Engineer: The target is an HPt domain-containing protein from Bacteroidota: MSEKKYTSLTYLKEITGGEDEILKEFITMFFEQLPEFKDGLHEHLNAKRYKELGELAHKAKSSVMTFGMEDLGWKLKELQLKTQKLEDIDSYPDYVSEFDLVISHAERELQEEMDKLK

The starting minibinder is: SRRERLIEEFAEASAGLLEVAAKEGYTSLSMPSALAIAKLSILLKNGTPDQAPELRAAIRELIRQLRADRAATRSGESKRAIDRLIAVTRRAQN

The predicted pose of the binder on its target:
């Protein structure tokens, strides 16, 4: 049974010309940004700082879509829009939980790709 | 040549920003800015005269993204590196 793939490097390879050192730099940048996203989304949610939650979701969307996580990116956009209007607040924890789940898979996939680049 | 000098100055300013950003854990550099830097670098090195509209669009996009990053950071070092890159990027319009 094949394993579901959450990430794609196709877009980055097109933009960077496929240079391994540049790809490694983008993956490294993503990994270093992840604590801000993971901890920050939960912190803002738990403190009911919904404006900050939506702003962070917007930033996270840009990063995850760069690595081909389009469905997650769409979900983060939905969260951003909801927080701007304070709509469906009881749904916000589900968005953050989905972020955690998808990112756990993405981290493993991107680490495997990183290991191939040296 | 003027083109070769611009390519070198852009590469130097970009590397300076990336070095500052890496020291700060990339909190002061967004992924869109990093992508815009890479795209403009390629157009400067490899672009042809008929790609002038694409070059102008890449310049505008990089400046827009860098201004957003500048506004979001509290790091003076990051602000200075961003300003240097914006200045070089504006010279690429000609």
């Amino acid at each position: 049974m094949s394993e579901k793939k959450y990430t794609s490097l196709t877009y980055l390879k097109e933009i960077t010309g496929g240079e391994d050192e540049i790809l490694k730099e983008f993956i490294t940048m993503f990994f270093e940004q992840l604590p801000e996203f993971k901890d920050g989304l939960h912190e803002h949610l738990n403190a009911k700082r919904y404006k900050e939650l939506g702003e962070l979701a917007h930033k996270a969307k840009s990063s995850v879509m760069t690595f081909g996580m389009e469905d997650l990116g769409w979900k983060l956009k939905e969260l951003q829009l909801k927080t701007q209007k304070l709509e469906d607040i009881d749904s916000y924890p589900d968005y953050v939980s989905e972020f955690d789940l998808v990112i756990s898979h993405a981290e493993r996939e991107l680490q495997e790709e990183m290991d191939k680049l040296k | 040549s003027r083109r070769e000098r611009l390519i070198e100055e852009f590469a130097e300013a970009s590397a300076g920003l990336l070095e500052v950003a890496a020291k700060e854990g990339y909190t002061s550099l967004s992924m869109p800015s990093a992508l815009a830097i890479a795209k403009l670098s390629i157009l400067l090195k490899n672009g042809t005269p008929d790609q002038a509209p694409e070059l102008r669009a890449a310049i505008r996009e990089l400046i827009r993204q860098l201004r957003a990053d500048r506004a979001a950071t509290r790091s003076g070092e990051s602000k200075r590196a961003i300003d240097r890159l914006i200045a070089v990027t504006r010279r690429a319009q000609n």

Analyst: All structures and binding changes here are computed predictions, not laboratory measurements.

Engineer: Binder Ala34, in helix 2, rests against target Phe26 and Met29. Should Ala34Asp be considered a downgrade?

Analyst: Yes, a large predicted downgrade, with no reliable binding arrangement. Burying a charge against these hydrophobic residues is probably costly. The starting design remains the baseline.

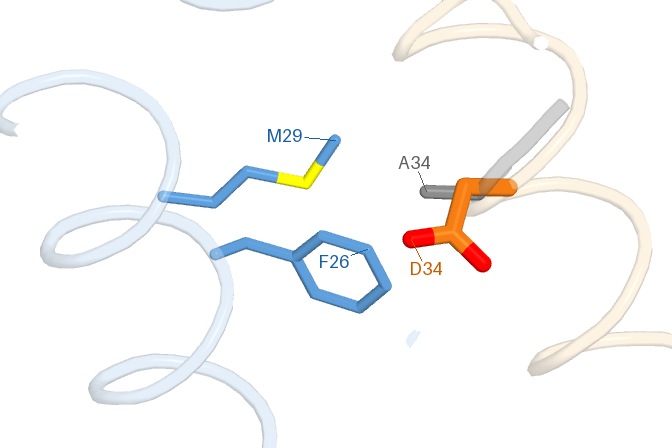
Ala34Asp beside target Phe26 and Met29, with the old side chain gray, the new one orange and target residues blue. These views use one predicted model apiece and draw its polar contacts as dashes; the description keeps to bonds found in a majority of the models.

Engineer: Binder Ile42, in helix 2, grazes target Ile15 and Thr16. What's the likely effect of Ile42Arg?

Analyst: Likely a gain in predicted binding, so this becomes the baseline. Arginine hydrogen-bonds to the target's Ile15 backbone and lies against Thr16 and Gly17. This spot may simply suit a polar side chain better than a hydrophobic one.

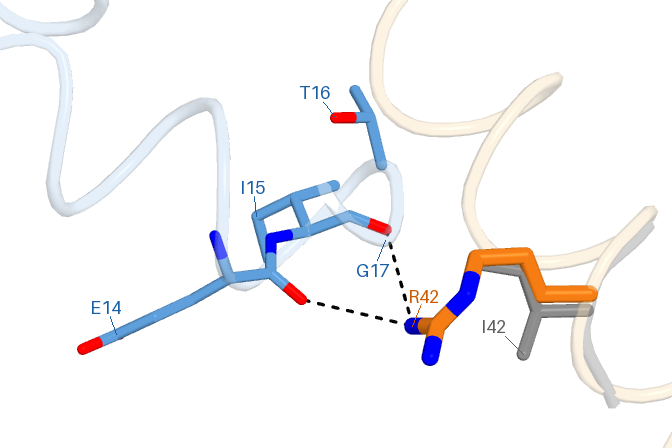
Ile42Arg beside target Glu14, Ile15, Thr16 and Gly17.

Engineer: Tell me plainly whether Ala22Glu with Arg42Leu helps or harms. Binder Ala22, in helix 1, skims target Glu32, while Arg42 makes that backbone bond.

Analyst: It harms predicted binding, so neither change stays. Glutamate finds no stable partner, and leucine only brushes target Ile15. Restoring a hydrophobic residue at 42 may hurt, as may adding an acid near target Glu32.

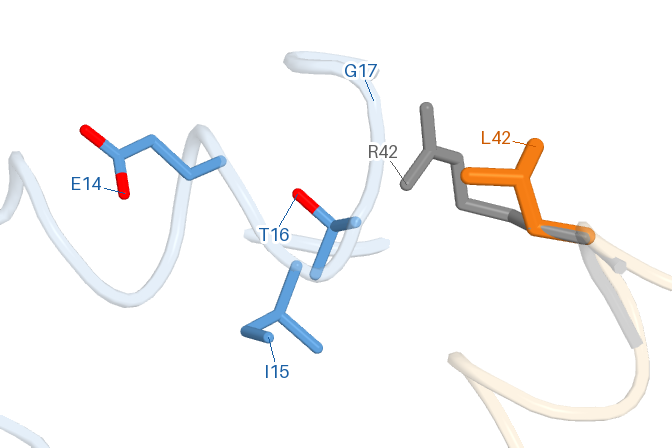
Arg42Leu beside target Glu14, Ile15, Thr16 and Gly17.

Engineer: In helix 2, binder Ala34 meets target Phe26 and Met29, and binder Leu35 meets target Ile15, Phe26 and Thr66. Does Ala34Ile with Leu35Asn make a better or worse binder?

Analyst: A far worse one in the predictions, with no convincing fit, so the baseline stands. Isoleucine may crowd a tight space, or asparagine may sacrifice hydrophobic contact.

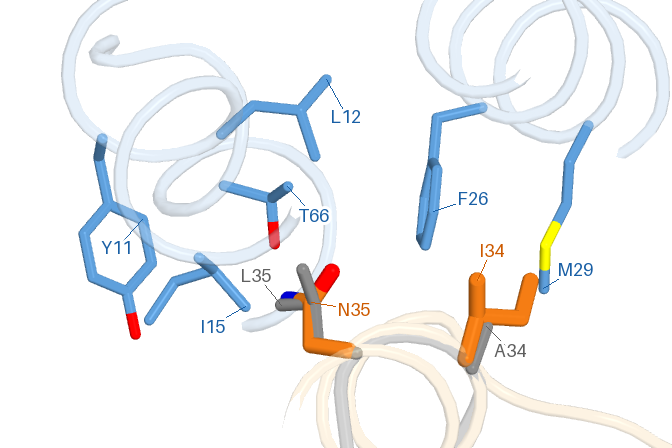
Ala34Ile and Leu35Asn laid onto the earlier pose, near target Ile15, Phe26, Met29 and Thr66.

Engineer: The binder's loop residue Tyr26 lies against target Met29 and Glu32. Is Tyr26Lys a downgrade?

Analyst: Yes, a severe predicted downgrade, and it is dropped. The binder's placement becomes uncertain, suggesting that a flexible lysine cannot replace the ring's broad surface.

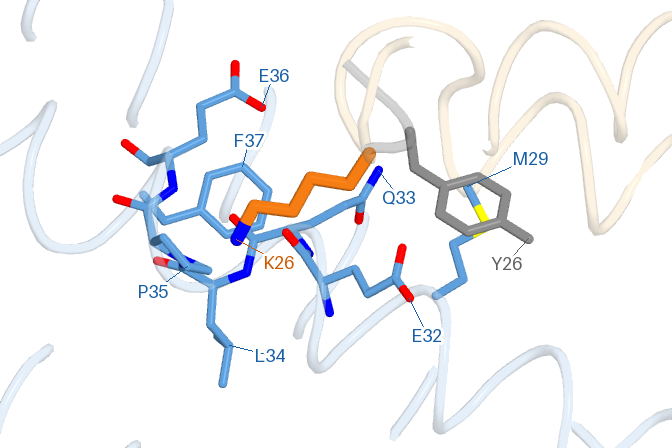
Tyr26Lys laid onto the earlier pose, near target Met29, Glu32 and Gln33.

Engineer: Binder Lys39, in helix 2, just reaches target Ile15. What's the likely effect of Lys39Arg?

Analyst: A loss in binding is expected, so lysine stays. Arginine makes the same faint contact, which leaves the loss unexplained.

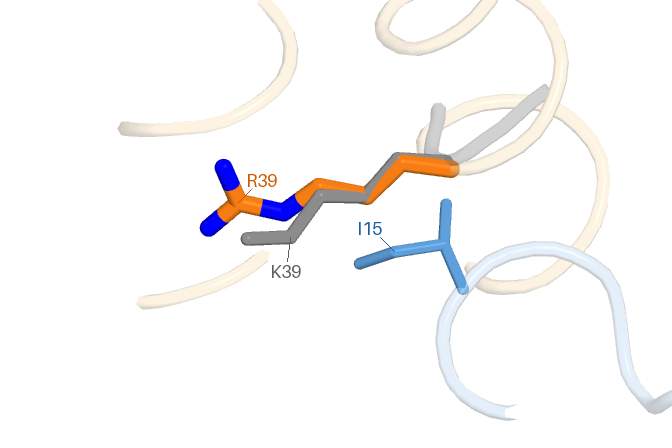
Lys39Arg beside target Ile15.

Engineer: Thr27, in the binder's loop, lightly touches target Glu36 and Lys59. Does Thr27Asp help or harm?

Analyst: It greatly harms predicted binding and is discarded. No dependable complex emerges, perhaps because target Glu36 repels the added negative charge.

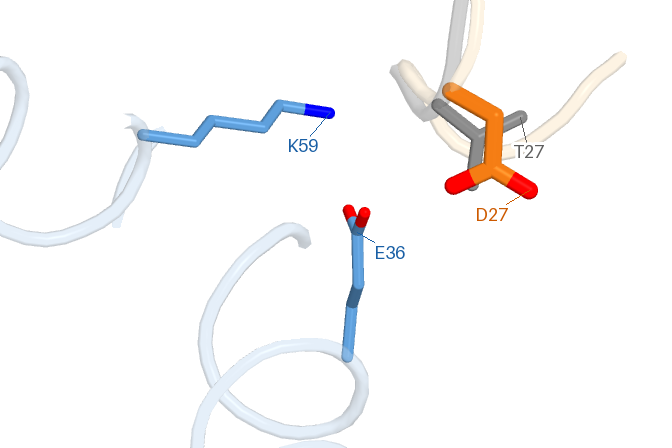
Thr27Asp laid onto the earlier pose, near target Glu36 and Lys59.

Engineer: At that same threonine, does Thr27Lys make a better or worse binder?

Analyst: A better binder, as modelled, and the new baseline. It gains a backbone hydrogen bond with target Lys59. That bond needs no particular side chain, so the benefit may come from positive charge near target Glu36.

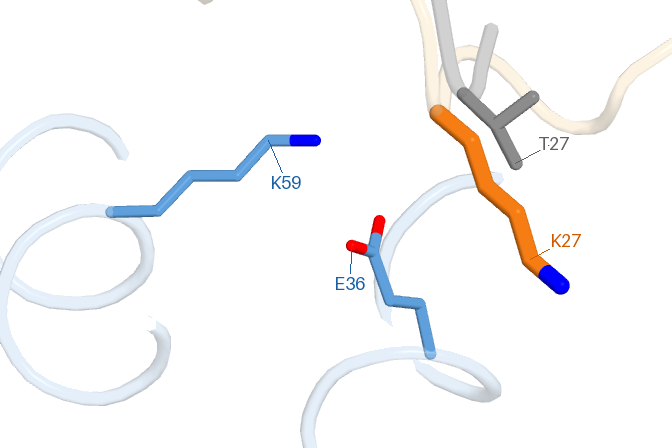
Thr27Lys beside target Glu36 and Lys59.

Engineer: Binder Ala22 now has no consistent contact, and Ala38, in helix 2, touches target Phe26. Is Ala22Arg with Ala38Ile a downgrade?

Analyst: No, a predicted upgrade, and both enter the baseline. Arginine forms a salt bridge with target Glu25, while isoleucine nestles among target Ile15, Thr16, Ile22 and Phe26. Charge pairing, fuller hydrophobic packing or both could be responsible.

Binder Tyr26 also gains hydrogen bonds with target Glu25 and, through backbone, Gln33, and binder Lys39 gains one with target Tyr11. The binder gives up Lys27's backbone bond, Leu35's contact with target Ile15 and Arg42's with target Gly17.

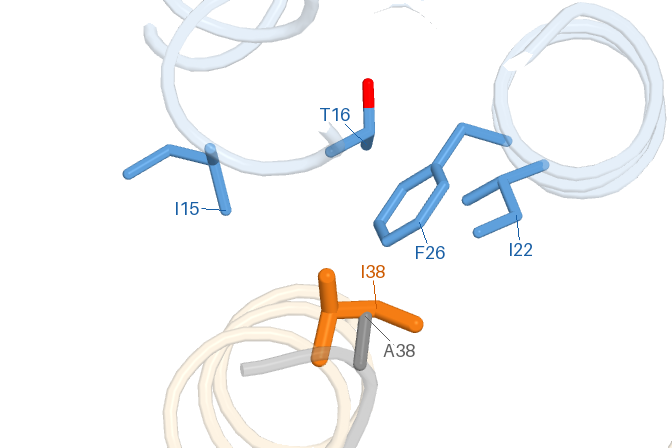
Ala38Ile beside target Ile15, Thr16, Ile22 and Phe26.

Engineer: Binder Leu29, in the loop, touches target Met29 and makes a backbone hydrogen bond with Gln33. Binder Pro32, in helix 2, meets target Ser62. What's the likely effect of Leu29Gln with Pro32Arg?

Analyst: Likely a large loss in computed binding, with no credible docking, so neither stays. Glutamine may weaken hydrophobic contact, or arginine may be too bulky.

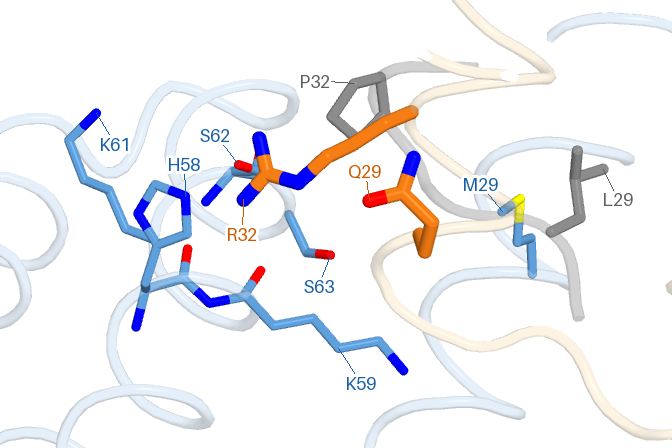
Leu29Gln and Pro32Arg laid onto the earlier pose, near target Met29, Lys59 and Ser62.

Engineer: At that same leucine, does Leu29Phe help or harm?

Analyst: It harms predicted binding, so leucine remains. Phenylalanine keeps both the packing against target Met29 and the backbone bond with Gln33, so the contacts don't reveal why.

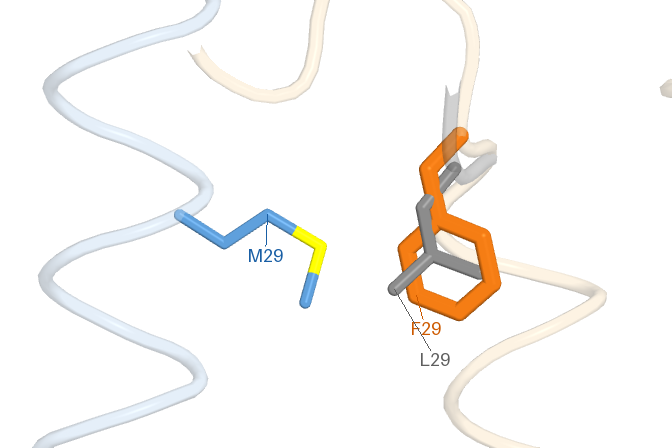
Leu29Phe beside target Met29.

Engineer: Binder Met31, in helix 2, sits among target Phe26, Met29, Phe30, Ser63 and Thr66. Does Met31Ser make a better or worse binder?

Analyst: A far worse one by prediction, lacking any well-defined placement. Small, polar serine probably leaves this largely hydrophobic pocket empty. Methionine stays.

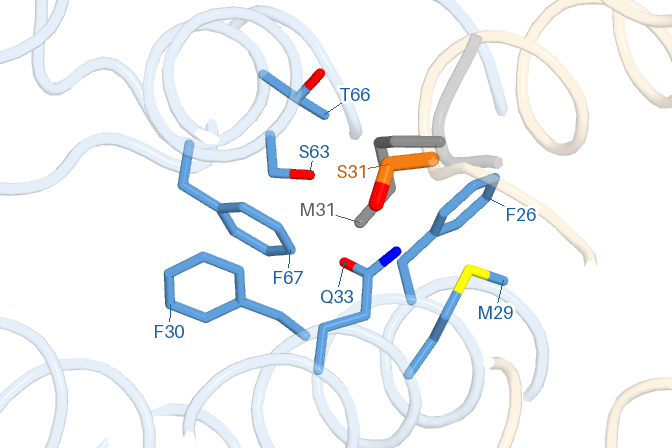
Met31Ser beside target Phe26, Met29, Phe30, Ser63 and Thr66.

Engineer: Binder Tyr26 bonds with target Glu25 and Gln33 and covers Met29 and Glu32. Binder Arg42 engages the target's Ile15 backbone and Thr16. Is Tyr26Phe with Arg42His a downgrade?

Analyst: Yes, a steep predicted downgrade, so the baseline holds. Phenylalanine lacks the hydroxyl for target Glu25 but keeps the other contacts, while histidine has no lasting partner. The binder also loses Arg22's salt bridge and Lys39's hydrogen bond, though its Lys27 regains the backbone bond and its Met31 reaches target Phe67. The lost polar links may explain this, but neither change is isolated.

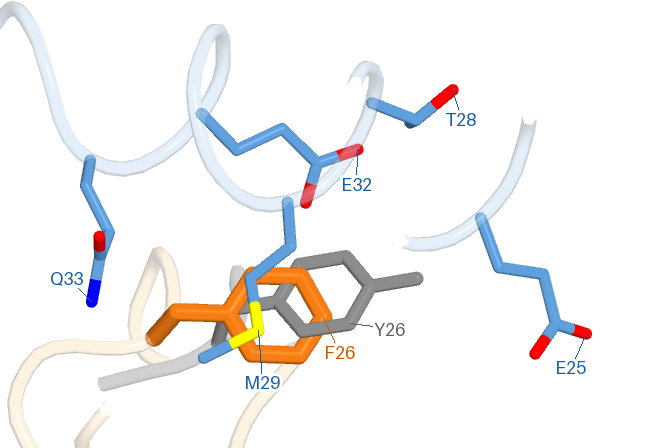
Tyr26Phe beside target Glu25, Met29, Glu32 and Gln33.

Engineer: Binder Pro32 rests on target Ser62. What's the likely effect of Pro32Ile?

Analyst: Likely a loss in modelled binding, so proline stays. Isoleucine still meets target Ser62, but binder Ile38 loses target Ile22. Proline's rigidity may help position helix 2.

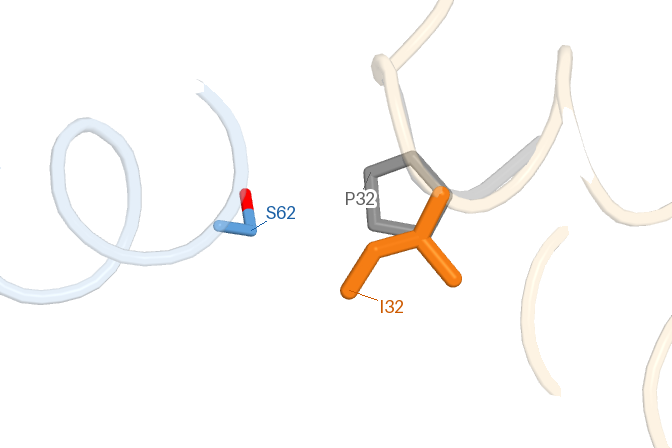
Pro32Ile beside target Ser62.

Engineer: Ser30, in the binder's loop, grazes target Met29, and binder Arg42 still engages target Ile15 and Thr16. Does Ser30Ile with Arg42Lys help or harm?

Analyst: It badly harms predicted binding, and both are dropped. Isoleucine skims target Gln33 and Lys59, while lysine touches target Thr16 and bonds to its backbone. Binder Leu29 loses target Met29, hinting at a disturbed loop, though either change could contribute.

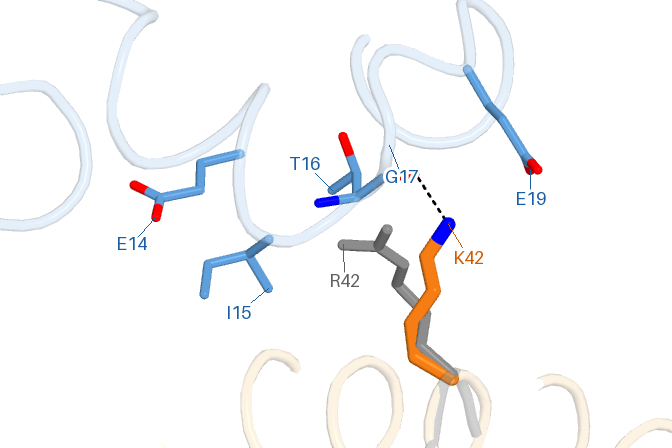
Arg42Lys beside target Ile15, Thr16 and Gly17.

Engineer: Binder Leu18, in helix 1, leans on target Glu25. Does Leu18His make a better or worse binder?

Analyst: A worse one, as computed, so leucine stays. Histidine makes no persistent contact, and the binder's bonds to target Glu25 and Tyr11 disappear, despite added loop contacts with target Gln33, Glu36 and Lys59. Leucine may support the polar network around target Glu25.

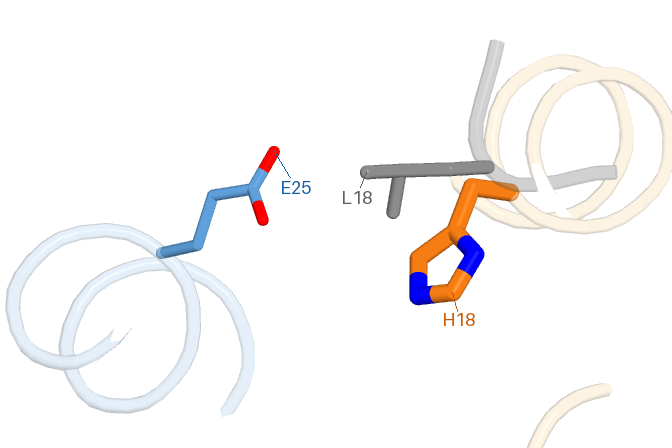
Leu18His beside target Glu25.

Engineer: Arg42Asp replaces the binder arginine that meets target Thr16 and the Ile15 backbone. Is this mutant a downgrade?

Analyst: No, essentially a lateral move in predicted binding, and the baseline keeps arginine. Aspartate holds no regular target contact, suggesting that arginine's contacts are dispensable in this baseline.

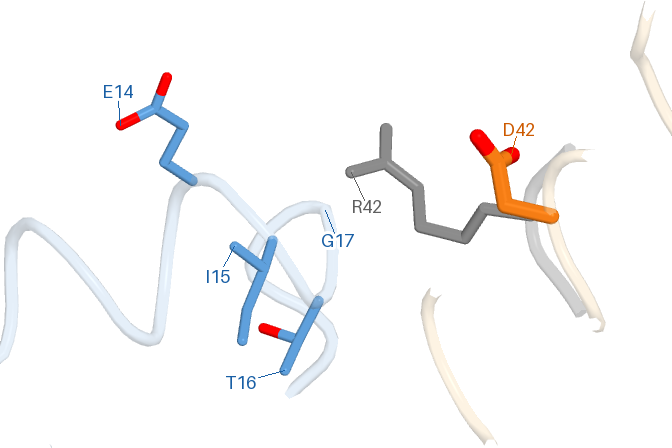
Arg42Asp beside target Glu14, Ile15, Thr16 and Gly17.

Engineer: Which mutant is best overall?

Analyst: The one carrying Ala22Arg, Thr27Lys, Ala38Ile and Ile42Arg. It has a confidently modelled interface and is predicted to bind far better than the start: SRRERLIEEFAEASAGLLEVARKEGYKSLSMPSALAIIKLSRLLKNGTPDQAPELRAAIRELIRQLRADRAATRSGESKRAIDRLIAVTRRAQN

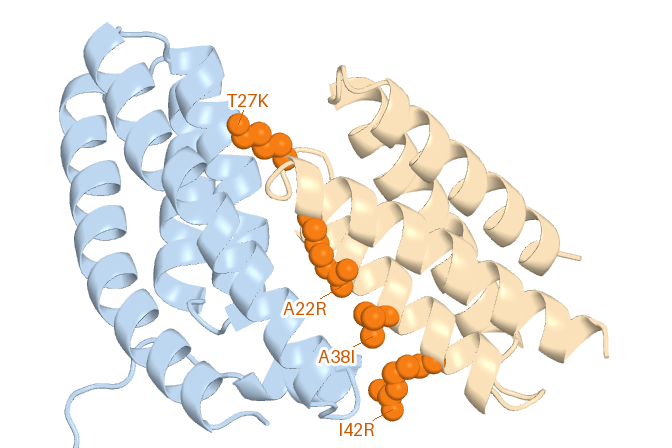
The final complex, with the target pale blue, the binder pale orange and side chains that differ from the start as orange spheres.

Engineer: What does this target want from a binder?

Analyst: The predictions favor hydrophobic cover around target Phe26 and Met29. The binder supplies it with a long Met31, a small Ala34, leucines at 29 and 35, and Ile38. Beside these, binder Leu18, Arg22 and Tyr26 offer target Glu25 packing, a positive charge and a hydrogen bond, although the benefits of Arg22 and Ile38 are only seen together.

They also favor lysine at binder positions 27 and 39 and proline at 32, while 42 accepts either arginine or aspartate. They disfavor aspartate at 27 or 34, serine at 31, lysine at 26 and histidine at 18. Even conservative changes such as Leu29Phe and Lys39Arg can lower predicted binding while preserving contacts.